A methionine lay in the middle of the binding site, touched by both helices of the 65-residue minibinder that served as the starting design. It belonged to the target, a four helix bundle protein from Mucilaginibacter, of which the sequence here may be a single domain. Every structure and change in binding below was computed, and none was measured.

Target sequence: MKKYRLADQIIRSSRSIGNNIAEGHGRFHYVDSSRFLITARGSLTETVDHLIIALDEKYITDEIFNKFKADCEVCLRMLNGYINYLRNQQPTKN

Starting design: MVDDEEDREARRKVREALEEIRELLKSGDPDNDEKIRALMGTVLYDYVPYLLRFLRDIARSIRRQ

Folding the sequences together gives this model.
């Protein structure tokens, strides 16, 4: 019961990551694009929380969690860089 | 579980893309802005399916316990 709910939460939050990244990348408007990517970042953070619970409950090993954490850090770096780039898009300066 | 070769390839792609973005930014050429956006988006978009597959595999593993 508890483990099935947690597994469903991981699936749902991970789908939200993928859907929002695809939507943000497909948008022409920089503001719309960044809003979707910010939402994807939130879903990634939610997924981290789910995996912390999975680790605490012994459903996953330290090895699996550390691999996810490393991959998560890569994804967060890319998301933050893309969000910052989109926010800094400006008309031609003087 | 997750294919180790796909993992190494994804990380390599990210490193190469970040280096290319850094070089494009150093040039200061405004013609590079669209390349930079496309590269950021494409690398992120190519990386995400790997991460999501890893997460799906984790969820399936939890269910089987």
């Amino acid at each position: 019961m508890k483990k099935y709910r947690l597994a469903d939460q991981i699936i749902r939050s991970s789908r939200s990551i993928g859907n929002n990244i695809a939507e943000g990348h497909g948008r022409f408007h920089y503001v719309d694009s960044s809003r979707f990517l910010i939402t994807a970042r939130g879903s990634l953070t939610e997924t981290v929380d789910h995996l912390i619970i999975a680790l605490d409950e012994k459903y996953i090993t330290d090895e699996i969690f550390n691999k996810f954490k490393a991959d998560c850090e890569v994804c967060l770096r890319m998301l933050n860089g893309y969000i910052n780039y989109l926010r800094n898009q400006q008309p031609t300066k003087n | 579980m997750v294919d180790d070769e796909e993992d190494r390839e994804a990380r390599r792609k990210v490193r190469e893309a970040l280096e290319e973005i850094r070089e494009l930014l150093k040039s200061g050429d405004p013609d590079n802005d669209e390349k930079i956006r496309a590269l950021m988006g494409t690398v992120l978009y190519d990386y995400v399916p790997y991460l999501l597959r890893f997460l799906r595999d984790i969820a399936r593993s939890i269910r089987r316990q």

The binder's second helix made most of the contacts. It ran from the target's Y82 and Y85, past that methionine, M78, and along a largely nonpolar groove to the target's Y59. Each mutant was made from the best design so far, the incumbent, and compared with it.

It seemed from the prediction that the L52N, F54Y, I62Y mutant bound the target far less strongly than the starting design. Binder L52 had rested against the target's S14 and I17, F54 against K67 and F68, and I62 against K3, Y59 and I60. The mutant could not be placed reliably, so its contacts were unknown. All three substitutions added polarity, which may have suited the groove poorly, but none could be blamed alone.

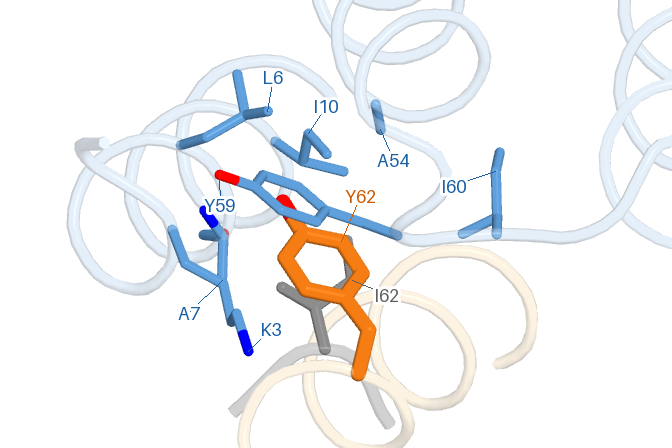
Binder I62Y, with the old side chain in gray, the new one in orange, and target residues including K3, Y59 and I60 in blue. In every panel, a dashed line is a polar contact in that particular model; a bond that most other predictions lack is treated as absent in the text.

Assuming the binder acquired F54K and I62M, the complex was expected to be less stable. Again no trustworthy structure emerged. Lysine replaced an aromatic ring that had lain beside the target's K67 and F68, so lost packing and repulsion between positive charges were plausible causes, as was the greater flexibility of methionine at position 62.

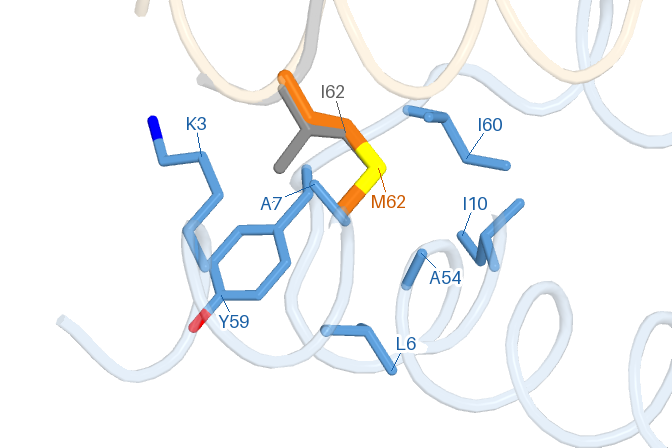
Binder I62M among target residues including K3, A7, Y59 and I60.

If I had to sum up the prediction for M40Y with Y50H in a word, it would be "better". Binder M40 had touched the target's Y82 and Y85. Tyrosine kept both contacts, extended to M78 and G81, and formed a hydrogen bond to the G81 backbone. Glycine has no side chain, so it leaves room for a ring to lie close to a helix. Binder position 50 had no lasting contact before or after, making Y40 the likelier contributor. Both substitutions were carried forward.

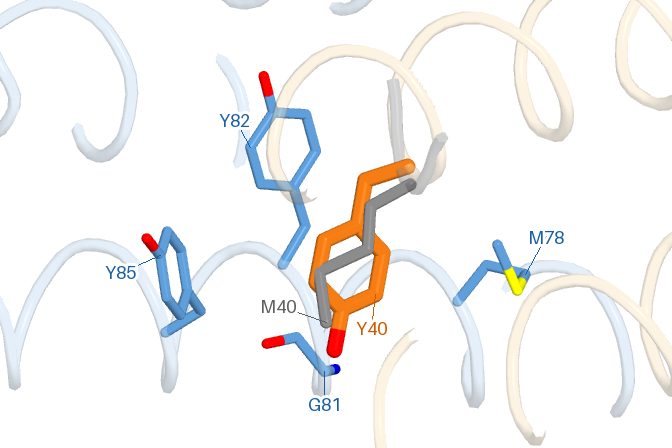
Binder M40Y beside the target's M78, G81, Y82 and Y85.

When binding was computed for the I36E, Q65V mutant, it came out far weaker than the incumbent's. Binder I36 had leaned on the target's Y85, which glutamate only grazed, and nearby binder Y40 lost its hydrogen bond to G81. Valine at position 65 stayed against the target's Y59 but could not reproduce glutamine's hydrogen bond to that residue's backbone. A charge beside the aromatic patch may have unsettled that end of the interface.

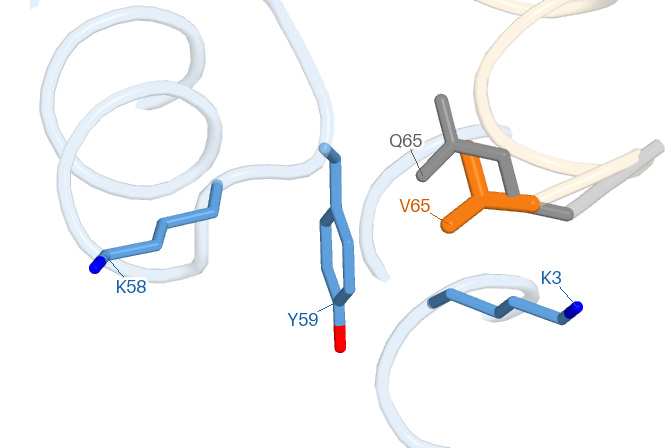
Binder Q65V with the target's K3, K58 and Y59.

The D33M, I62V mutant appeared, as modelled, to bind less strongly than the incumbent. Binder D33 had hydrogen-bonded to the target's Y30 and Y85, whereas methionine offered only a backbone bond to Y85. The shorter V62 touched the target's L6 but no longer I60, and binder Q65 lost its bond to the Y59 backbone. Losses at either end of the helix could have accounted for the decline.

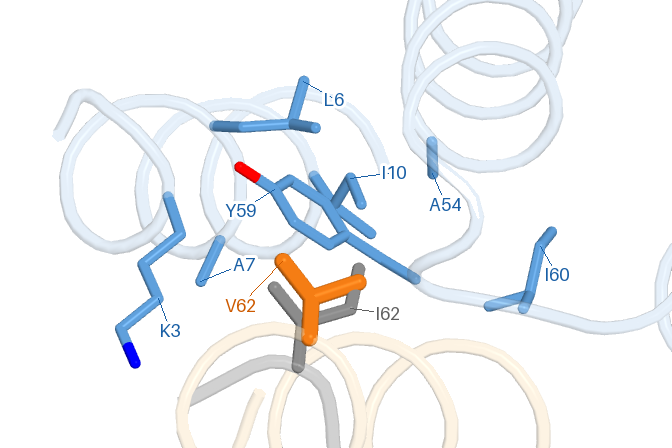
Binder I62V among target residues including K3, L6, A7, Y59 and I60.

With Y40V and Q65Y in the binder, the complex was predicted to be far less stable. Its arrangement was too uncertain for contacts to be read. Valine, however, lacks both the reach and the hydroxyl with which Y40 had engaged the target around G81, and a bulky tyrosine at position 65 may have fitted poorly beside the target's Y59.

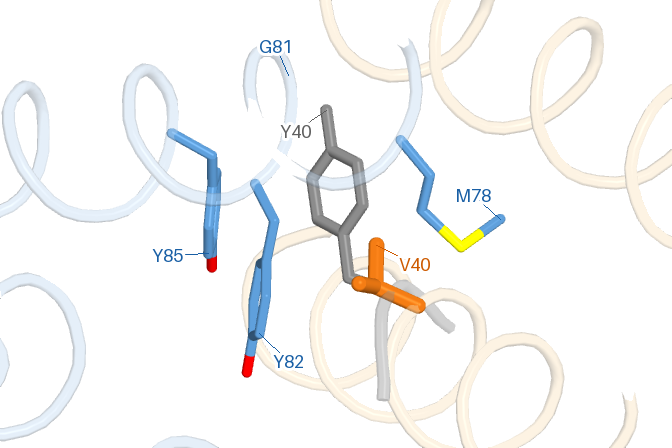
Binder Y40V with the target's M78, G81, Y82 and Y85.

In a word, the computed effect of L55T with Q65V was roughly neutral. Binder T55 kept leucine's contacts with the target's I10, S14 and F68, gave up T47 and L51, and added a hydrogen bond to S14. V65 again lacked the bond to the Y59 backbone. New polar contacts, including a salt bridge from binder D4 to target K67, may have offset the losses. Because Q65V was tolerated here, I36E became the stronger suspect in their earlier pairing. The incumbent stayed.

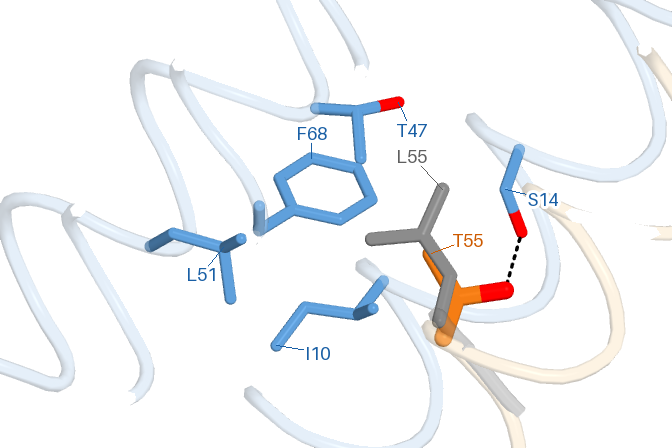
Binder L55T amid the target's I10, S14, T47, L51 and F68.

Binding was next assessed for the T42D, I58L mutant, and was predicted to be stronger than the incumbent's. Binder T42 had had no regular partner, but aspartate formed a hydrogen bond with the target's H25. Leucine at position 58 retained the target's L51 and I64 and added I60, suggesting that the same volume, differently branched, fitted the groove better. Either substitution might have supplied the gain, and both were kept.

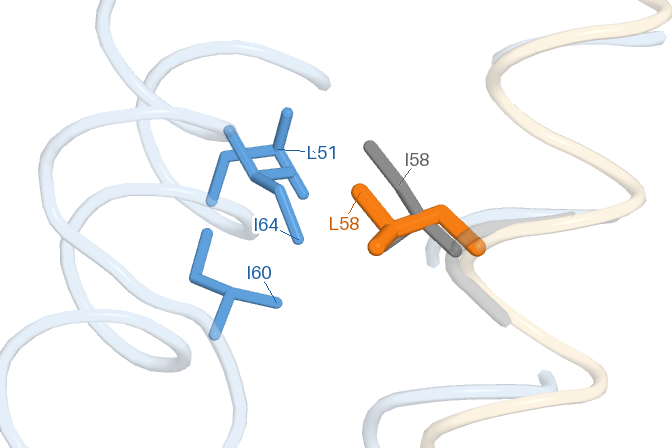
Binder I58L against the target's L51, I60 and I64.

It seemed that the L52V, Q65N mutant bound about as strongly as the incumbent in the prediction. Valine touched the target's S14 just as leucine had. Asparagine preserved the backbone hydrogen bond to the target's K3 but let go of Y59. Packing elsewhere along the groove shifted with both gains and losses, which perhaps cancelled out, and the mutant was not adopted.

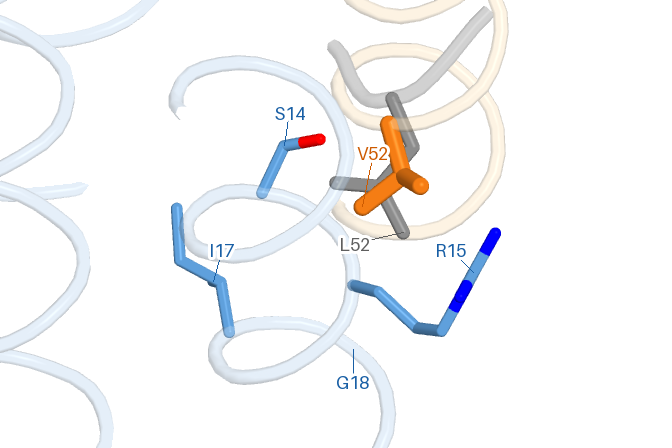
Binder L52V facing the target's S14, R15, I17 and G18.

Assuming the binder took on R37H, D42P and L55F, the modelled complex was far less stable. H37 formed a hydrogen bond to the target's Y82, which arginine had only brushed. P42 touched the target's H25 without aspartate's hydrogen bond, and F55 reached the target's L51 and C72 but lost F68. Proline within a helix breaks its backbone hydrogen bonding and was the obvious suspect, although the large ring at position 55 may also have crowded the groove.

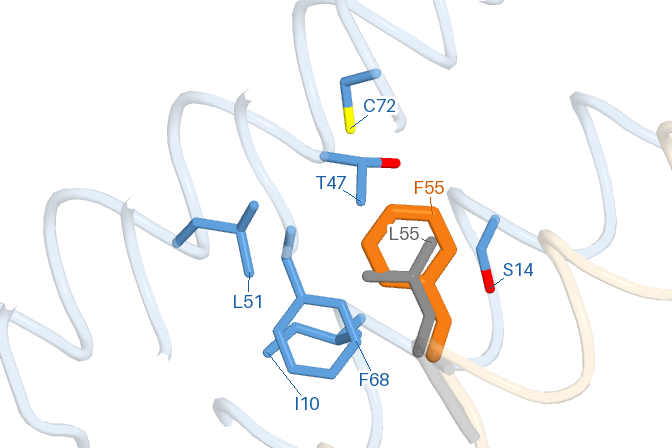
Binder L55F amid the target's I10, S14, T47, L51, F68 and C72.

My one word for the predicted binding of the R11K, G41S mutant would be "better". Binder K11 kept arginine's salt bridge to the target's D71, remained near the positive K67, and now also lay against D71 and V74. Serine settled against the target's Y82, which glycine had scarcely reached. Closer packing may have helped, as may the removal of a flexible glycine from the helix. This mutant became the incumbent.

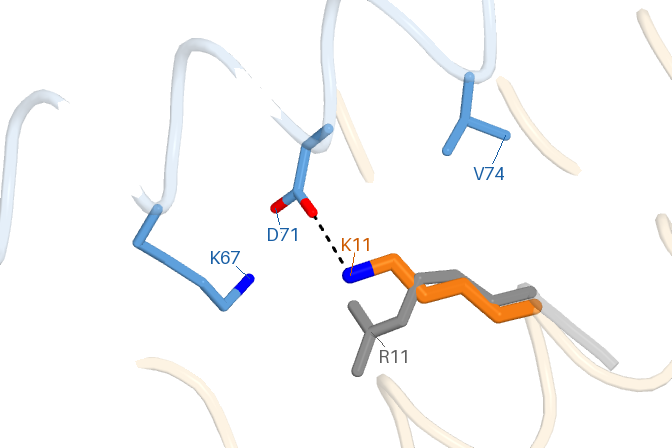
Binder R11K near the target's K67, D71 and V74.

For the Y40F, R64E mutant, computed binding was far weaker than the incumbent's. Phenylalanine still covered the target's G81, Y82 and Y85, but had no hydroxyl to bond to the G81 backbone. Binder R64 had only skimmed the target's K3, and glutamate found no consistent partner. The missing hydroxyl was a tempting explanation, though the charge reversal could also have mattered, and binder D42 ceded its bond with target H25 to S41.

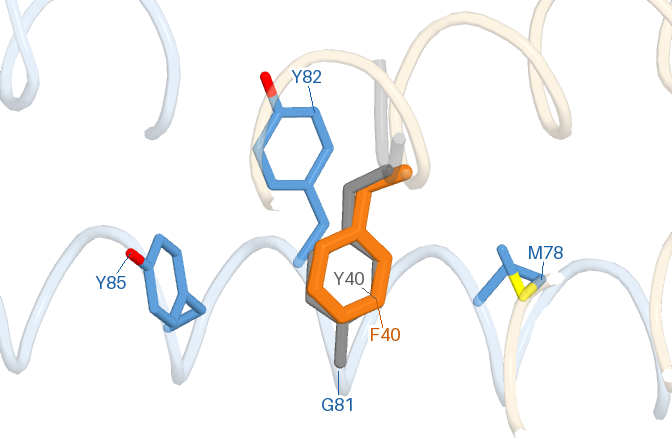
Binder Y40F beside the target's M78, G81, Y82 and Y85.

The prediction suggested that the Y40N, D42K mutant bound far less strongly than the incumbent. Asparagine touched only the target's Y82, abandoning G81 and Y85, while lysine lost the hydrogen bond to the target's H25. Binder V14, L25 and R37 also shed contacts. Shrinking the ring probably loosened this region, but its cost could not be separated from that of losing the aspartate.

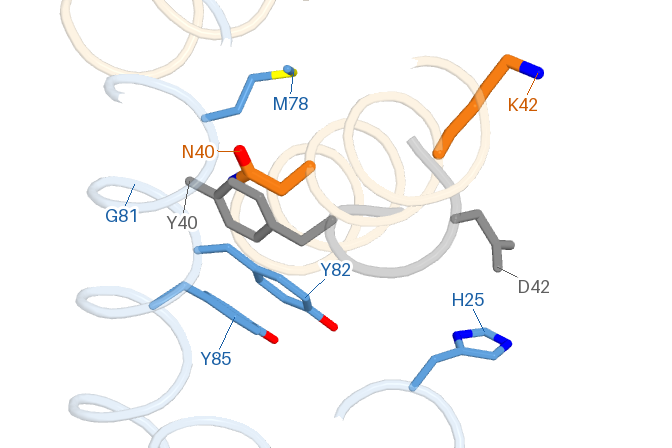
Binder Y40N and D42K with the target's H25, M78, G81, Y82 and Y85.

Given V2F, V14T and Y47F, the binder was expected to form a less stable complex. Position 2 made no persistent contact in either form. T14 touched the target's V74 and M78 as valine had, but brought a hydroxyl to nonpolar neighbours. F47 stayed against the target's V74, C75 and M78 while losing tyrosine's hydrogen bond to the D71 backbone. Adding the one hydroxyl or removing the other could each have been costly.

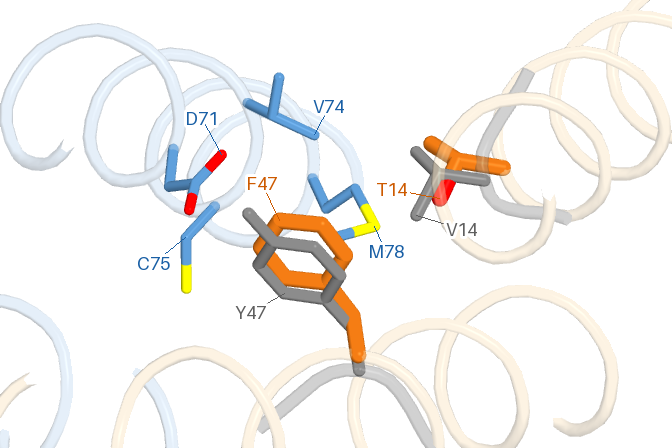
Binder Y47F and V14T with the target's D71, V74, C75 and M78.

Summed up in a word, the prediction for V2F, L52V and R56H together was "better". Binder R56 had not engaged the target steadily, whereas histidine lay against the target's I11 and formed hydrogen bonds to its backbone and to S14. This time F2 found the target's F68, and V52 maintained the contact with S14. Since L52V had appeared in a neutral mutant, H56 and perhaps F2 were the likelier sources of the gain. All three entered the incumbent.

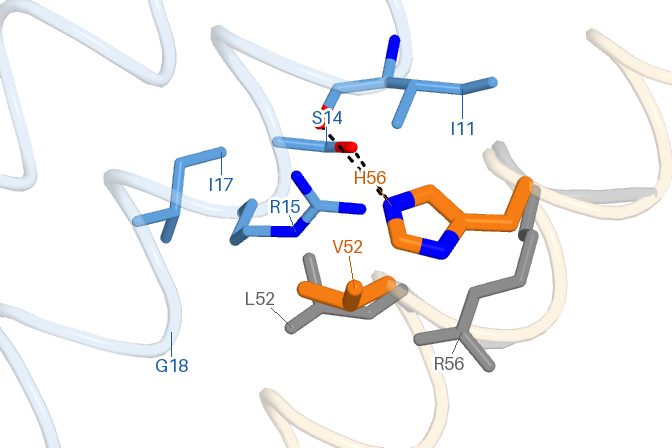
Binder L52V and R56H facing the target's I11, S14, R15, I17 and G18.

When the D33H, R37I mutant was assessed, its predicted binding about matched the incumbent's. H33 kept aspartate's hydrogen bond to the target's Y85 and also reached Q89. I37 remained against the target's Y82 and L86 and exchanged F28 for Y85, but lost a backbone hydrogen bond to Y82. These trades apparently balanced, and neither substitution was retained.

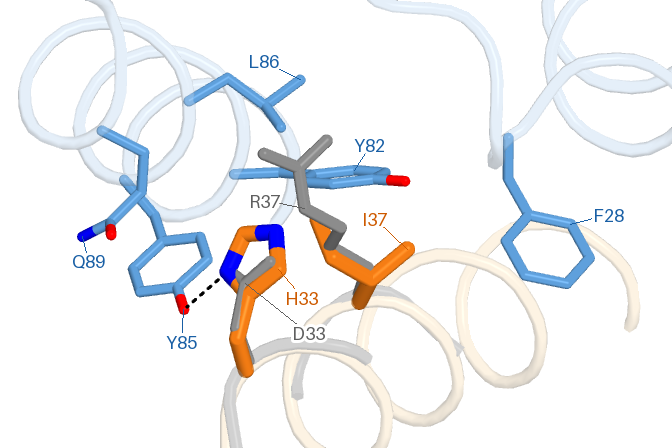
Binder R37I and D33H with the target's F28, Y82, Y85, L86 and Q89.

The best design overall therefore carried V2F, R11K, M40Y, G41S, T42D, Y50H, L52V, R56H and I58L. It was predicted to bind far more strongly than the starting design, and its interface was modelled with confidence.

Final design: MFDDEEDREAKRKVREALEEIRELLKSGDPDNDEKIRALYSDVLYDYVPHLVRFLHDLARSIRRQ

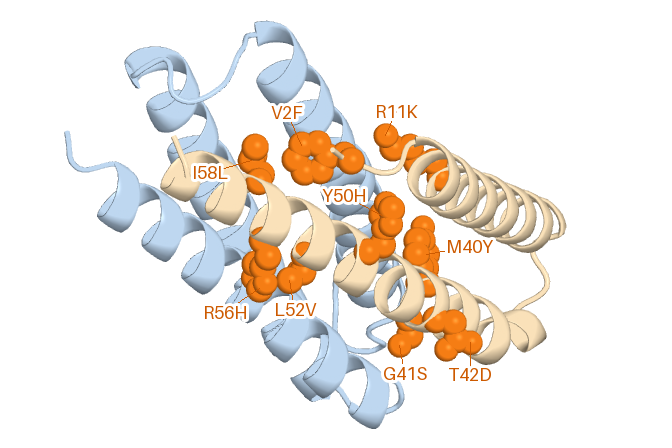
The whole final complex, with the target in pale blue, the binder in pale orange and the side chains that differ from the start as orange spheres.

The predictions favored a binder with a nonpolar stripe along its second helix: V43, L44 and Y47 around the target's M78, supported by V14 from the first helix, then binder V48, L51, F54, L55, L58, A59 and I62 along the groove. At binder position 40 they favored tyrosine lying across the target's G81, Y82 and Y85. Every mutant that replaced it fared far worse, although each carried another substitution and the bond to G81 was not evident in the final model.

Beside that stripe, they favored polar side chains with a partner in reach: binder D42 for target H25, H56 for I11 and S14, K11 for D71, and the Y47 hydroxyl for the D71 backbone. Position 52 accepted leucine or valine, and positions 33, 37 and 65 tolerated some variation. With the caution that substitutions always came in groups, the predictions argued against charges at the packing positions 36 and 54, proline within the long helix, replacing I62, and adding polarity at nonpolar contacts without a hydrogen bond to repay it.